# Fitting a nanobody to an SRPBCC family protein

The surface this nanobody covers on its target, an SRPBCC family protein, spans helices, a strand and loops, mixing acidic side chains with arginines and hydrophobic patches. All structures and outcomes here are computed predictions, and none comes from an assay.

Target sequence: MQTIEKSIEVDAPVGTVYNQWTQFEEFPLFMEGVERVEQLDDRRLHWVARFGGKRKEWDAEIVEQVPDQRVAWRSISGTPNEGQVRFTPTDRNGTVITLRLNFEPETTMERIAGSLGMVGSRVESDLRHFKDFIQHRQTETGAWRGEIRGGQTSGPGDSGAQ

Starting binder: EVQLVESGGGLVQAGGSLRLSCAASGFTFSSSDMYWYRQAPGKQRVVVASIRDNGSAAYSNSVKGRFTISRDNAKNTVYLQMNSLKPEDTAVYYCARKIPGYPPRLRHWGQGTQVTVSS

Predicted starting complex, target first:
């Protein structure tokens, strides 16, 4: 399994950044490596992306989603991959996004190194484009504030607790 | 009631241009983000451009540099100027507006307008 982890600091509040990230079907508008995302239901997504000129397609299941903190997923069909994005508030009302991807290994050490470099550069570029997208307006295009744990969806916690 | 009505589609030769229009009603257009999607034969509908209420535009990689989205808030209309058209741009083009809710995929859709690019 090959692993890439990249971070970027965004000058926008964590709630805004997280909410925009939940708008998965808009990713093609700023992520050059993503051709299409279709949200099938609250937990499942269909992805089409290109890496190194190769078109890859998979279904993913969100296994953990915690508002303002993280989203984690795994593929359930198609190209094997998994990942996590974490959101960390900064002292200056900004957000650090940390994206980790794990994907199918290459067959040689030379191809492993080339693949890691190519995917790493694409992820950095896509994070920069996301940053530019959200910073220009400082407001998200939509939000989903539900929680997913162990593959089970729930709404916000009970605000009526004593 | 929300209505989105696309027009301006047609048959055009590769390298040509078309301008699509989408007339909107039934919501506050000037404060809404607007989207163009397209659906090629045998494919799923995919977003190609967006324009925010302040006029800020974004494009998918497949159309960036060739297509321009714009809006006229006085006419409640969003446009898609399509230049340097390729056969791969052949699709039904849909204007869309997001519906707030769960799951976040809900949209108001127009009926679509056919664009056919011949070689």
């Amino acid at each position: 399994m090959q692993t890439i982890e990249k971070s970027i600091e965004v000058d926008a509040p964590v709630g805004t950044v997280y909410n925009q990230w939940t708008q998965f079907e808009e990713f093609p508008l700023f992520m050059e490596g993503v051709e299409r995302v279709e949200q099938l239901d609250d937990r499942r997504l269909h992805w089409v992306a290109r890496f190194g000129g190769k078109r890859k397609e998979w279904d993913a299941e969100i296994v953990e989603q915690v508002p303002d903190q993280r989203v984690a997923w795994r593929s359930i069909s198609g190209t094997p991959n998994e990942g996590q994005v974490r959101f960390t508030p900064t002292d200056r009302n900004g957000t650090v996004i940390t994206l980790r991807l794990n994907f199918e290994p290459e067959t040689t050490m030379e191809r492993i190194a080339g693949s890691l470099g190519m995917v790493g550069s694409r992820v950095e570029s896509d994070l920069r484009h996301f940053k530019d997208f959200i910073q220009h307006r400082q407001t998200e295009t939509g939000a989903w504030r539900g929680e997913i744990r162990g593959g089970q969806t729930s709404g916000p916690g009970d605000s009526g607790a004593q | 009631e929300v209505q989105l009505v696309e027009s301006g589609g047609g048959l055009v030769q590769a390298g040509g241009s078309l301008r699509l229009s989408c007339a909107a009603s039934g919501f506050t257009f000037s404060s809404s983000d607007m989207y163009w999607y397209r659906q090629a034969p045998g494919k799923q509908r995919v977003v190609v451009a967006s324009i925010r209420d302040n006029g800020s535009a974004a494009y998918s990689n497949s159309v960036k540099g060739r297509f321009t989205i714009s809006r006229d808030n006085a006419k409640n209309t969003v446009y898609l100027q399509m230049n340097s058209l390729k056969p791969e741009d052949t699709a039904v083009y849909y204007c869309a507006r997001k519906i707030p809710g769960y799951p976040p995929r809900l949209r108001h859709w127009g009926q679509g307008t056919q664009v056919t690019v011949s070689s």

Numbering is sequential along each chain, not by an antibody scheme, and residues belong to the binder unless marked as the target's. Each step mutates the reference, the best design so far, and is compared with it.

## The CDRs around target R137 and E26

Problem 1. Do D33T and R52W together help binding, hinder it, or neither?

Solution. Neither, in the prediction. In CDR1, T33 gives up the aspartate's salt bridge to target R137. In CDR2, W52 removes a positive charge from beside that arginine and adds packing against target F133. Loss and gain may cancel, and the starting design remains the reference.

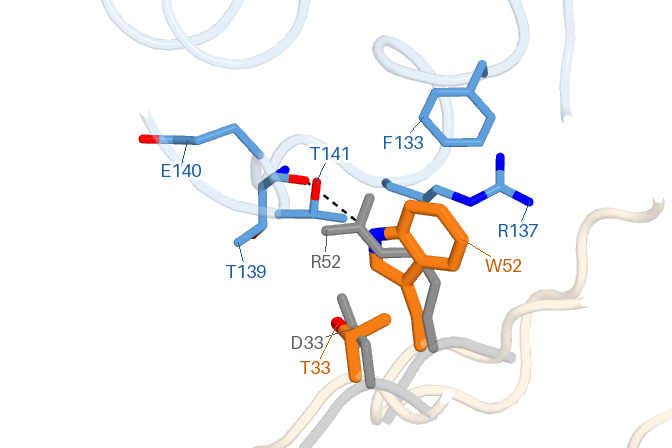
R52W and D33T beside target F133, R137 and T141, with old side chains gray, new ones orange and target residues blue. Each close-up shows one of several predicted models, with close polar atoms joined by dashes; the text counts only contacts that most of the models share.

Problem 2. If Y59F and K98Q were adopted, would they be worth keeping?

Solution. No, predicted binding declines. K98 in CDR3 forms a salt bridge with target E26 and hydrogen bonds with target Q23 and T141, while Y59 in CDR2 only grazes target P28 and L29. The variant has no reliable pose, but losing the lysine's charge seems the likelier cost.

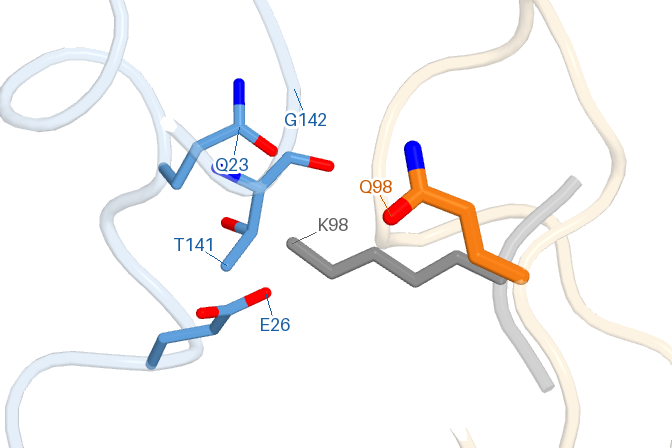
K98Q among target Q23, E26, T141 and G142.

Problem 3. Do D53Y and Y102V improve complementarity at the interface?

Solution. No, modelled binding worsens. Tyrosine cannot reproduce D53's salt bridge to target R137, and valine is shorter than the CDR3 tyrosine that rests on target D42 and W144. Without a dependable model of the complex, either loss could be responsible.

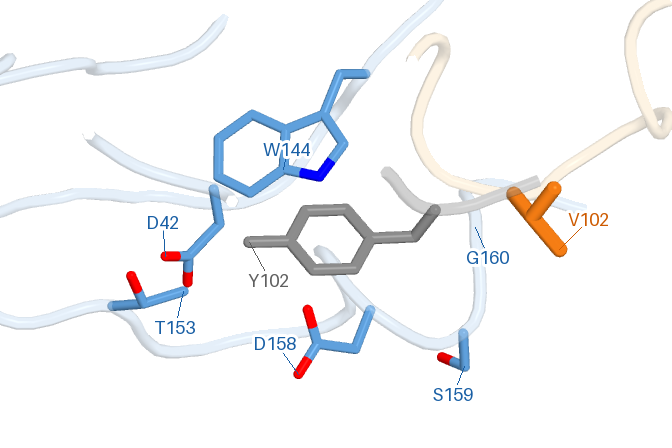
Y102V near target D42, W144 and D158.

Problem 4. What is the verdict on R52D with K98R: help, hindrance or neither?

Solution. A predicted hindrance. Aspartate might be expected to suit target R137, and arginine keeps the charge facing target E26, yet the binder cannot be placed with confidence. Position 98 may need lysine's shape as well as its charge, though the paired mutation leaves that open.

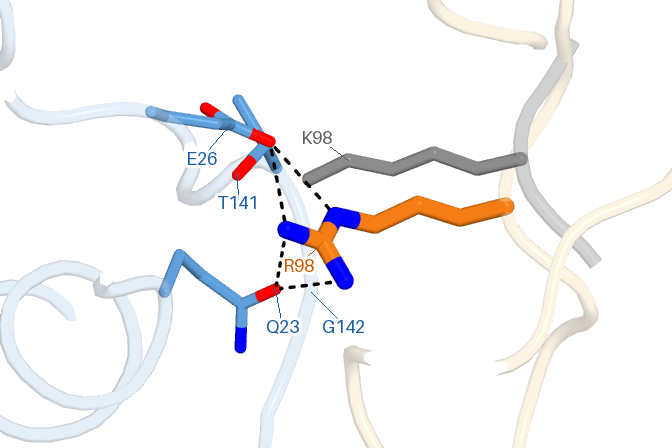
K98R among target Q23, E26, T141 and G142.

## CDR3 and the loops bearing target D42 and W144

Problem 5. Would D53P and R105Y be worth keeping for binding?

Solution. Yes, predicted binding improves, and both enter the reference. Where R105 leans only on target Q39, Y105 also covers target D41 and D42, hydrogen bonding to the latter's side chain and backbone. Framework Y37 and Q44 gain hydrogen bonds to target E25 and E38, respectively. These gains plausibly outweigh the salt bridge to target R137 lost at position 53.

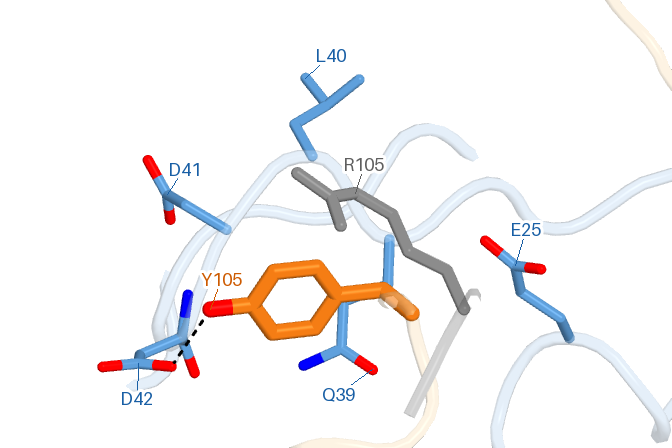
R105Y beside target Q39, D41 and D42.

Problem 6. Do S56Y and P104I improve the fit to the target?

Solution. No, computed binding worsens. Y56 in CDR2 lies against target R137, and I104 keeps target W144 while exchanging target Q23 for T22 and Q39. However, Q44, K98 and Y105 lose hydrogen bonds, suggesting that the added bulk unsettles polar contacts elsewhere.

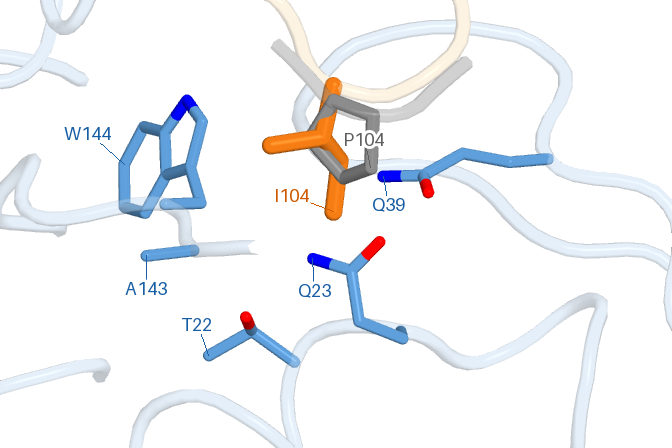
P104I among target T22, Q23, Q39 and W144.

Problem 7. Are A58Y and P103N a help, a hindrance or neither?

Solution. A large predicted hindrance. In the reference, A58 in CDR2 sits against target L29 and P103 against target W144. Tyrosine may crowd the first site and asparagine may loosen CDR3, but no trustworthy pose is available to check either idea.

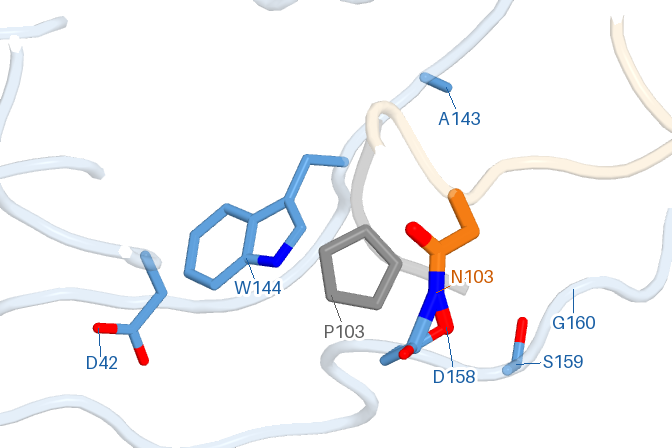
P103N near target D42, A143 and W144.

Problem 8. If R52N and G101I were adopted, would they earn their place?

Solution. No, binding is expected to decline. N52 hydrogen bonds to the backbone of target R137 but gives up the arginine's bonds to target T139 and E140, while I101 finds no stable partner. D33 regains a salt bridge to target R137, yet Y37 and Q44 lose their hydrogen bonds. Lost bonds or lost glycine flexibility could explain the decline.

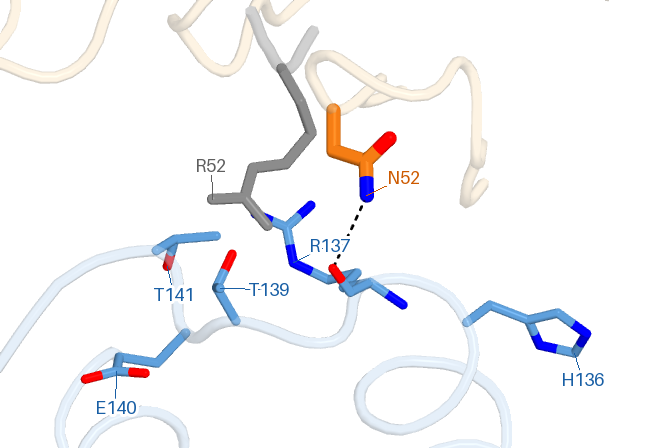
R52N beside target R137, T139 and E140.

Problem 9. Does G101K improve complementarity?

Solution. No, predicted binding is about unchanged, so glycine stays. The lysine merely brushes target S159. New packing by A58 on target F133 and K98 on target T141 may offset the hydrogen bonds lost by Y37 and Q44.

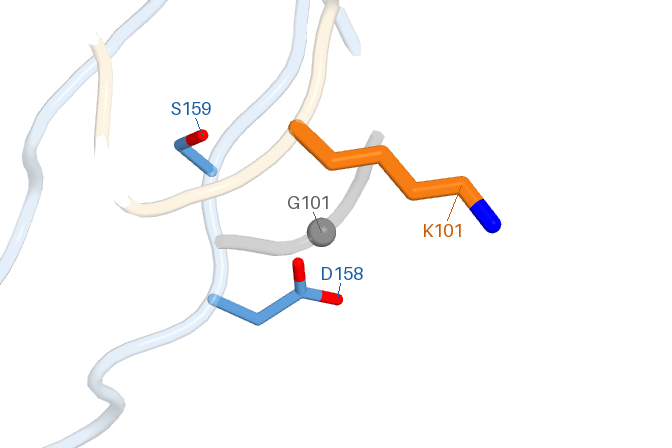
G101K near target D158 and S159.

Problem 10. Do S32Y and Y102K help, hinder or do neither?

Solution. They help predicted binding and are carried forward. Y32 in CDR1, like the serine before it, makes no lasting target contact. Y102 by now only skims target A143, whereas K102 reaches target A161. A positive charge may suit this acidic neighbourhood, although no new salt bridge appears and neither mutation is tested alone here.

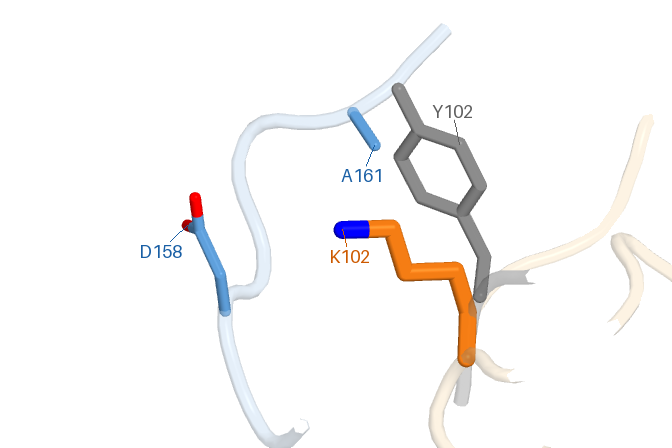
Y102K near target D158 and A161.

Problem 11. Would I99L be worth keeping?

Solution. Not especially; computed binding barely changes, and the reference stands. I99 in CDR3 has only a glancing contact with target A161 and leucine has no steady one, so little seems to be at stake.

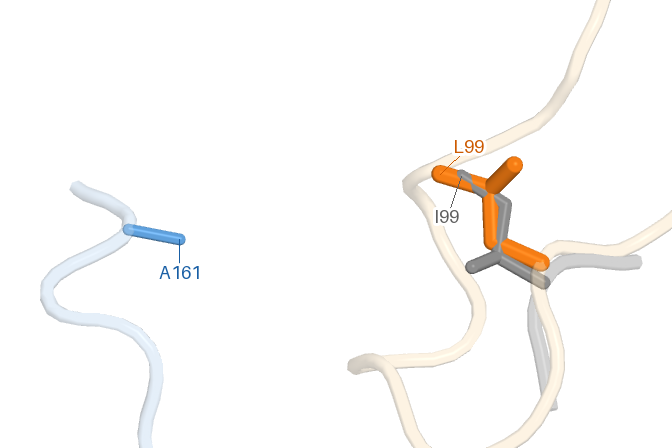
I99L near target A161.

## CDR2 at the target helix, and the CDR3 face

Problem 12. Does R52A improve complementarity with the target?

Solution. Yes, modelled binding improves, and alanine joins the reference. The hydrogen bonds to target T139 and E140 disappear, but so does the positive charge beside target R137, which pairs with D33 again. Relief of repulsion is a likely reason. The earlier tryptophan, aspartate and asparagine also remove that charge, but their own side chains or companion mutations may mask the benefit.

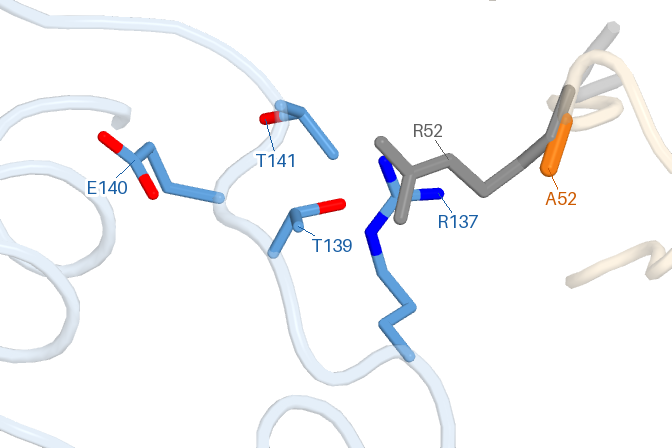
R52A beside target R137, T139, E140 and T141.

Problem 13. What is the verdict on S56Q with Y105L: help, hindrance or neither?

Solution. A predicted help, and both are kept. Q56 extends onto target H136, while L105 surrenders the tyrosine's contacts with target Q39, D41 and D42. The binder shifts, bringing P103 onto target Q39 and D42, and K102 onto target W144. The gain may come from this rearrangement as a whole.

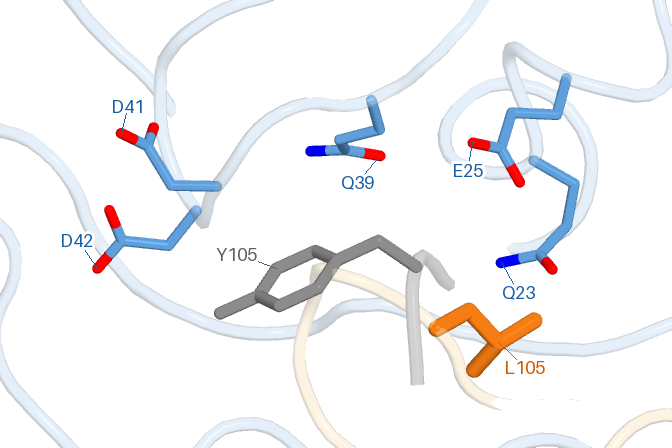
Y105L among target Q23, Q39, D41 and D42.

Problem 14. If K102Y were adopted, would it be worth keeping?

Solution. No, predicted binding declines. Both side chains rest against target W144, while contact with target Q39 passes from P103 to L105. The contacts explain little, but this lone reversal supports lysine at 102, perhaps for its charge.

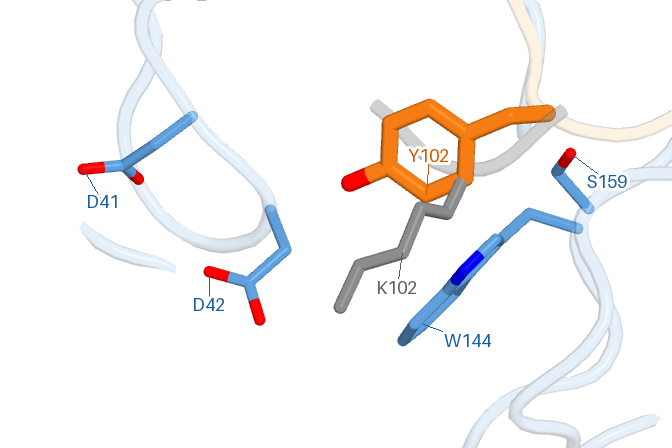
K102Y near target D41, D42, W144 and S159.

Problem 15. Do Y32H and P104E improve the fit?

Solution. No, computed binding worsens sharply. Position 32 still has no stable target contact, but E104 loses the proline's packing on target D41. K102 also leaves target W144, and R107 loses its salt bridge to target E25. Glutamate probably suffers among these acidic residues, and removing proline may loosen the loop.

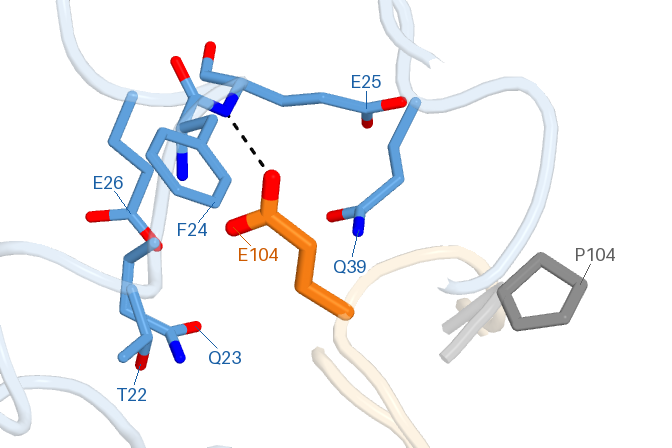
P104E near target E25, E26 and Q39, with the old binder laid onto the new pose.

Problem 16. Are K98P and L105Y a help, a hindrance or neither?

Solution. A severe predicted hindrance. Proline cannot supply the lysine's salt bridge to target E26 or its hydrogen bonds to target Q23 and T141. The binder shifts, and Y105 recovers its bonds to target D42 while K102 and P103 lose packing. Since earlier references accommodate Y105, losing K98 is probably the larger cost.

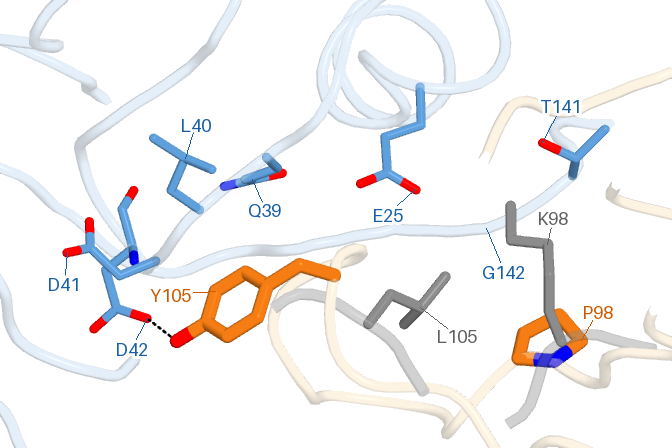
L105Y and K98P with target Q39, D41, D42 and T141.

Problem 17. Would S50G be worth adopting?

Solution. Not especially; predicted binding hardly moves, so serine stays. Either residue at this CDR2 position only grazes target L29. Added packing by Y35 on target L29 and P104 on target L40 brings no clear advantage.

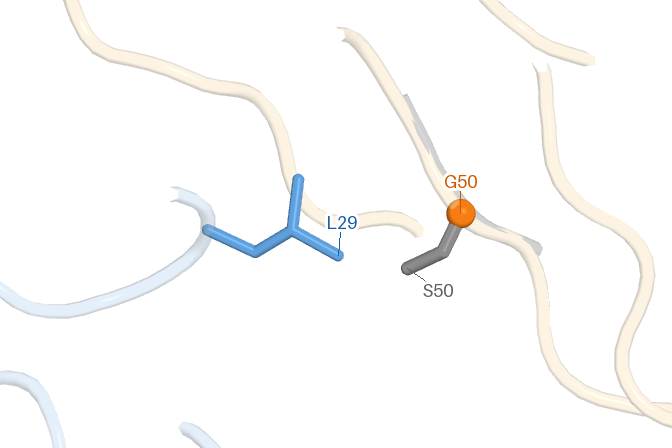
S50G beside target L29.

## The whole interface

The best design is the reference from step 13, which differs from the start by S32Y, R52A, D53P, S56Q, Y102K and R105L. Its predicted binding is far better, and its interface is modelled with confidence.

Final binder: EVQLVESGGGLVQAGGSLRLSCAASGFTFSSYDMYWYRQAPGKQRVVVASIAPNGQAAYSNSVKGRFTISRDNAKNTVYLQMNSLKPEDTAVYYCARKIPGKPPLLRHWGQGTQVTVSS

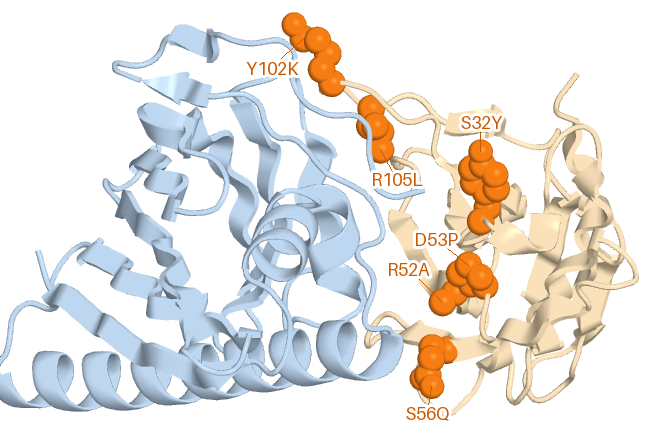
The final complex, with the target pale blue, the binder pale orange and side chains that differ from the start as orange spheres.

The predictions favor matched charges: D33 against target R137, R107 against target E25, and K98 against target E26, which also hydrogen bonds with Y35. Every variant replacing K98 fares worse, though each carries another mutation.

They also favor a compact CDR2, with alanine at 52, A58 on target F133 and Q56 reaching target H136. In CDR3, they favor lysine at 102 against target W144, and prolines at 103 and 104 covering target Q39, D41 and D42, in the pose that comes with Q56 and L105. Framework Q44 and V46 rest on target R36, and V47 on target P28 and L29.

The predictions argue against a positive charge at 52 and, less directly, against an acid at 104 or bulk at 58. Extra packing alone is no reason to expect tighter binding, especially when it costs polar contacts.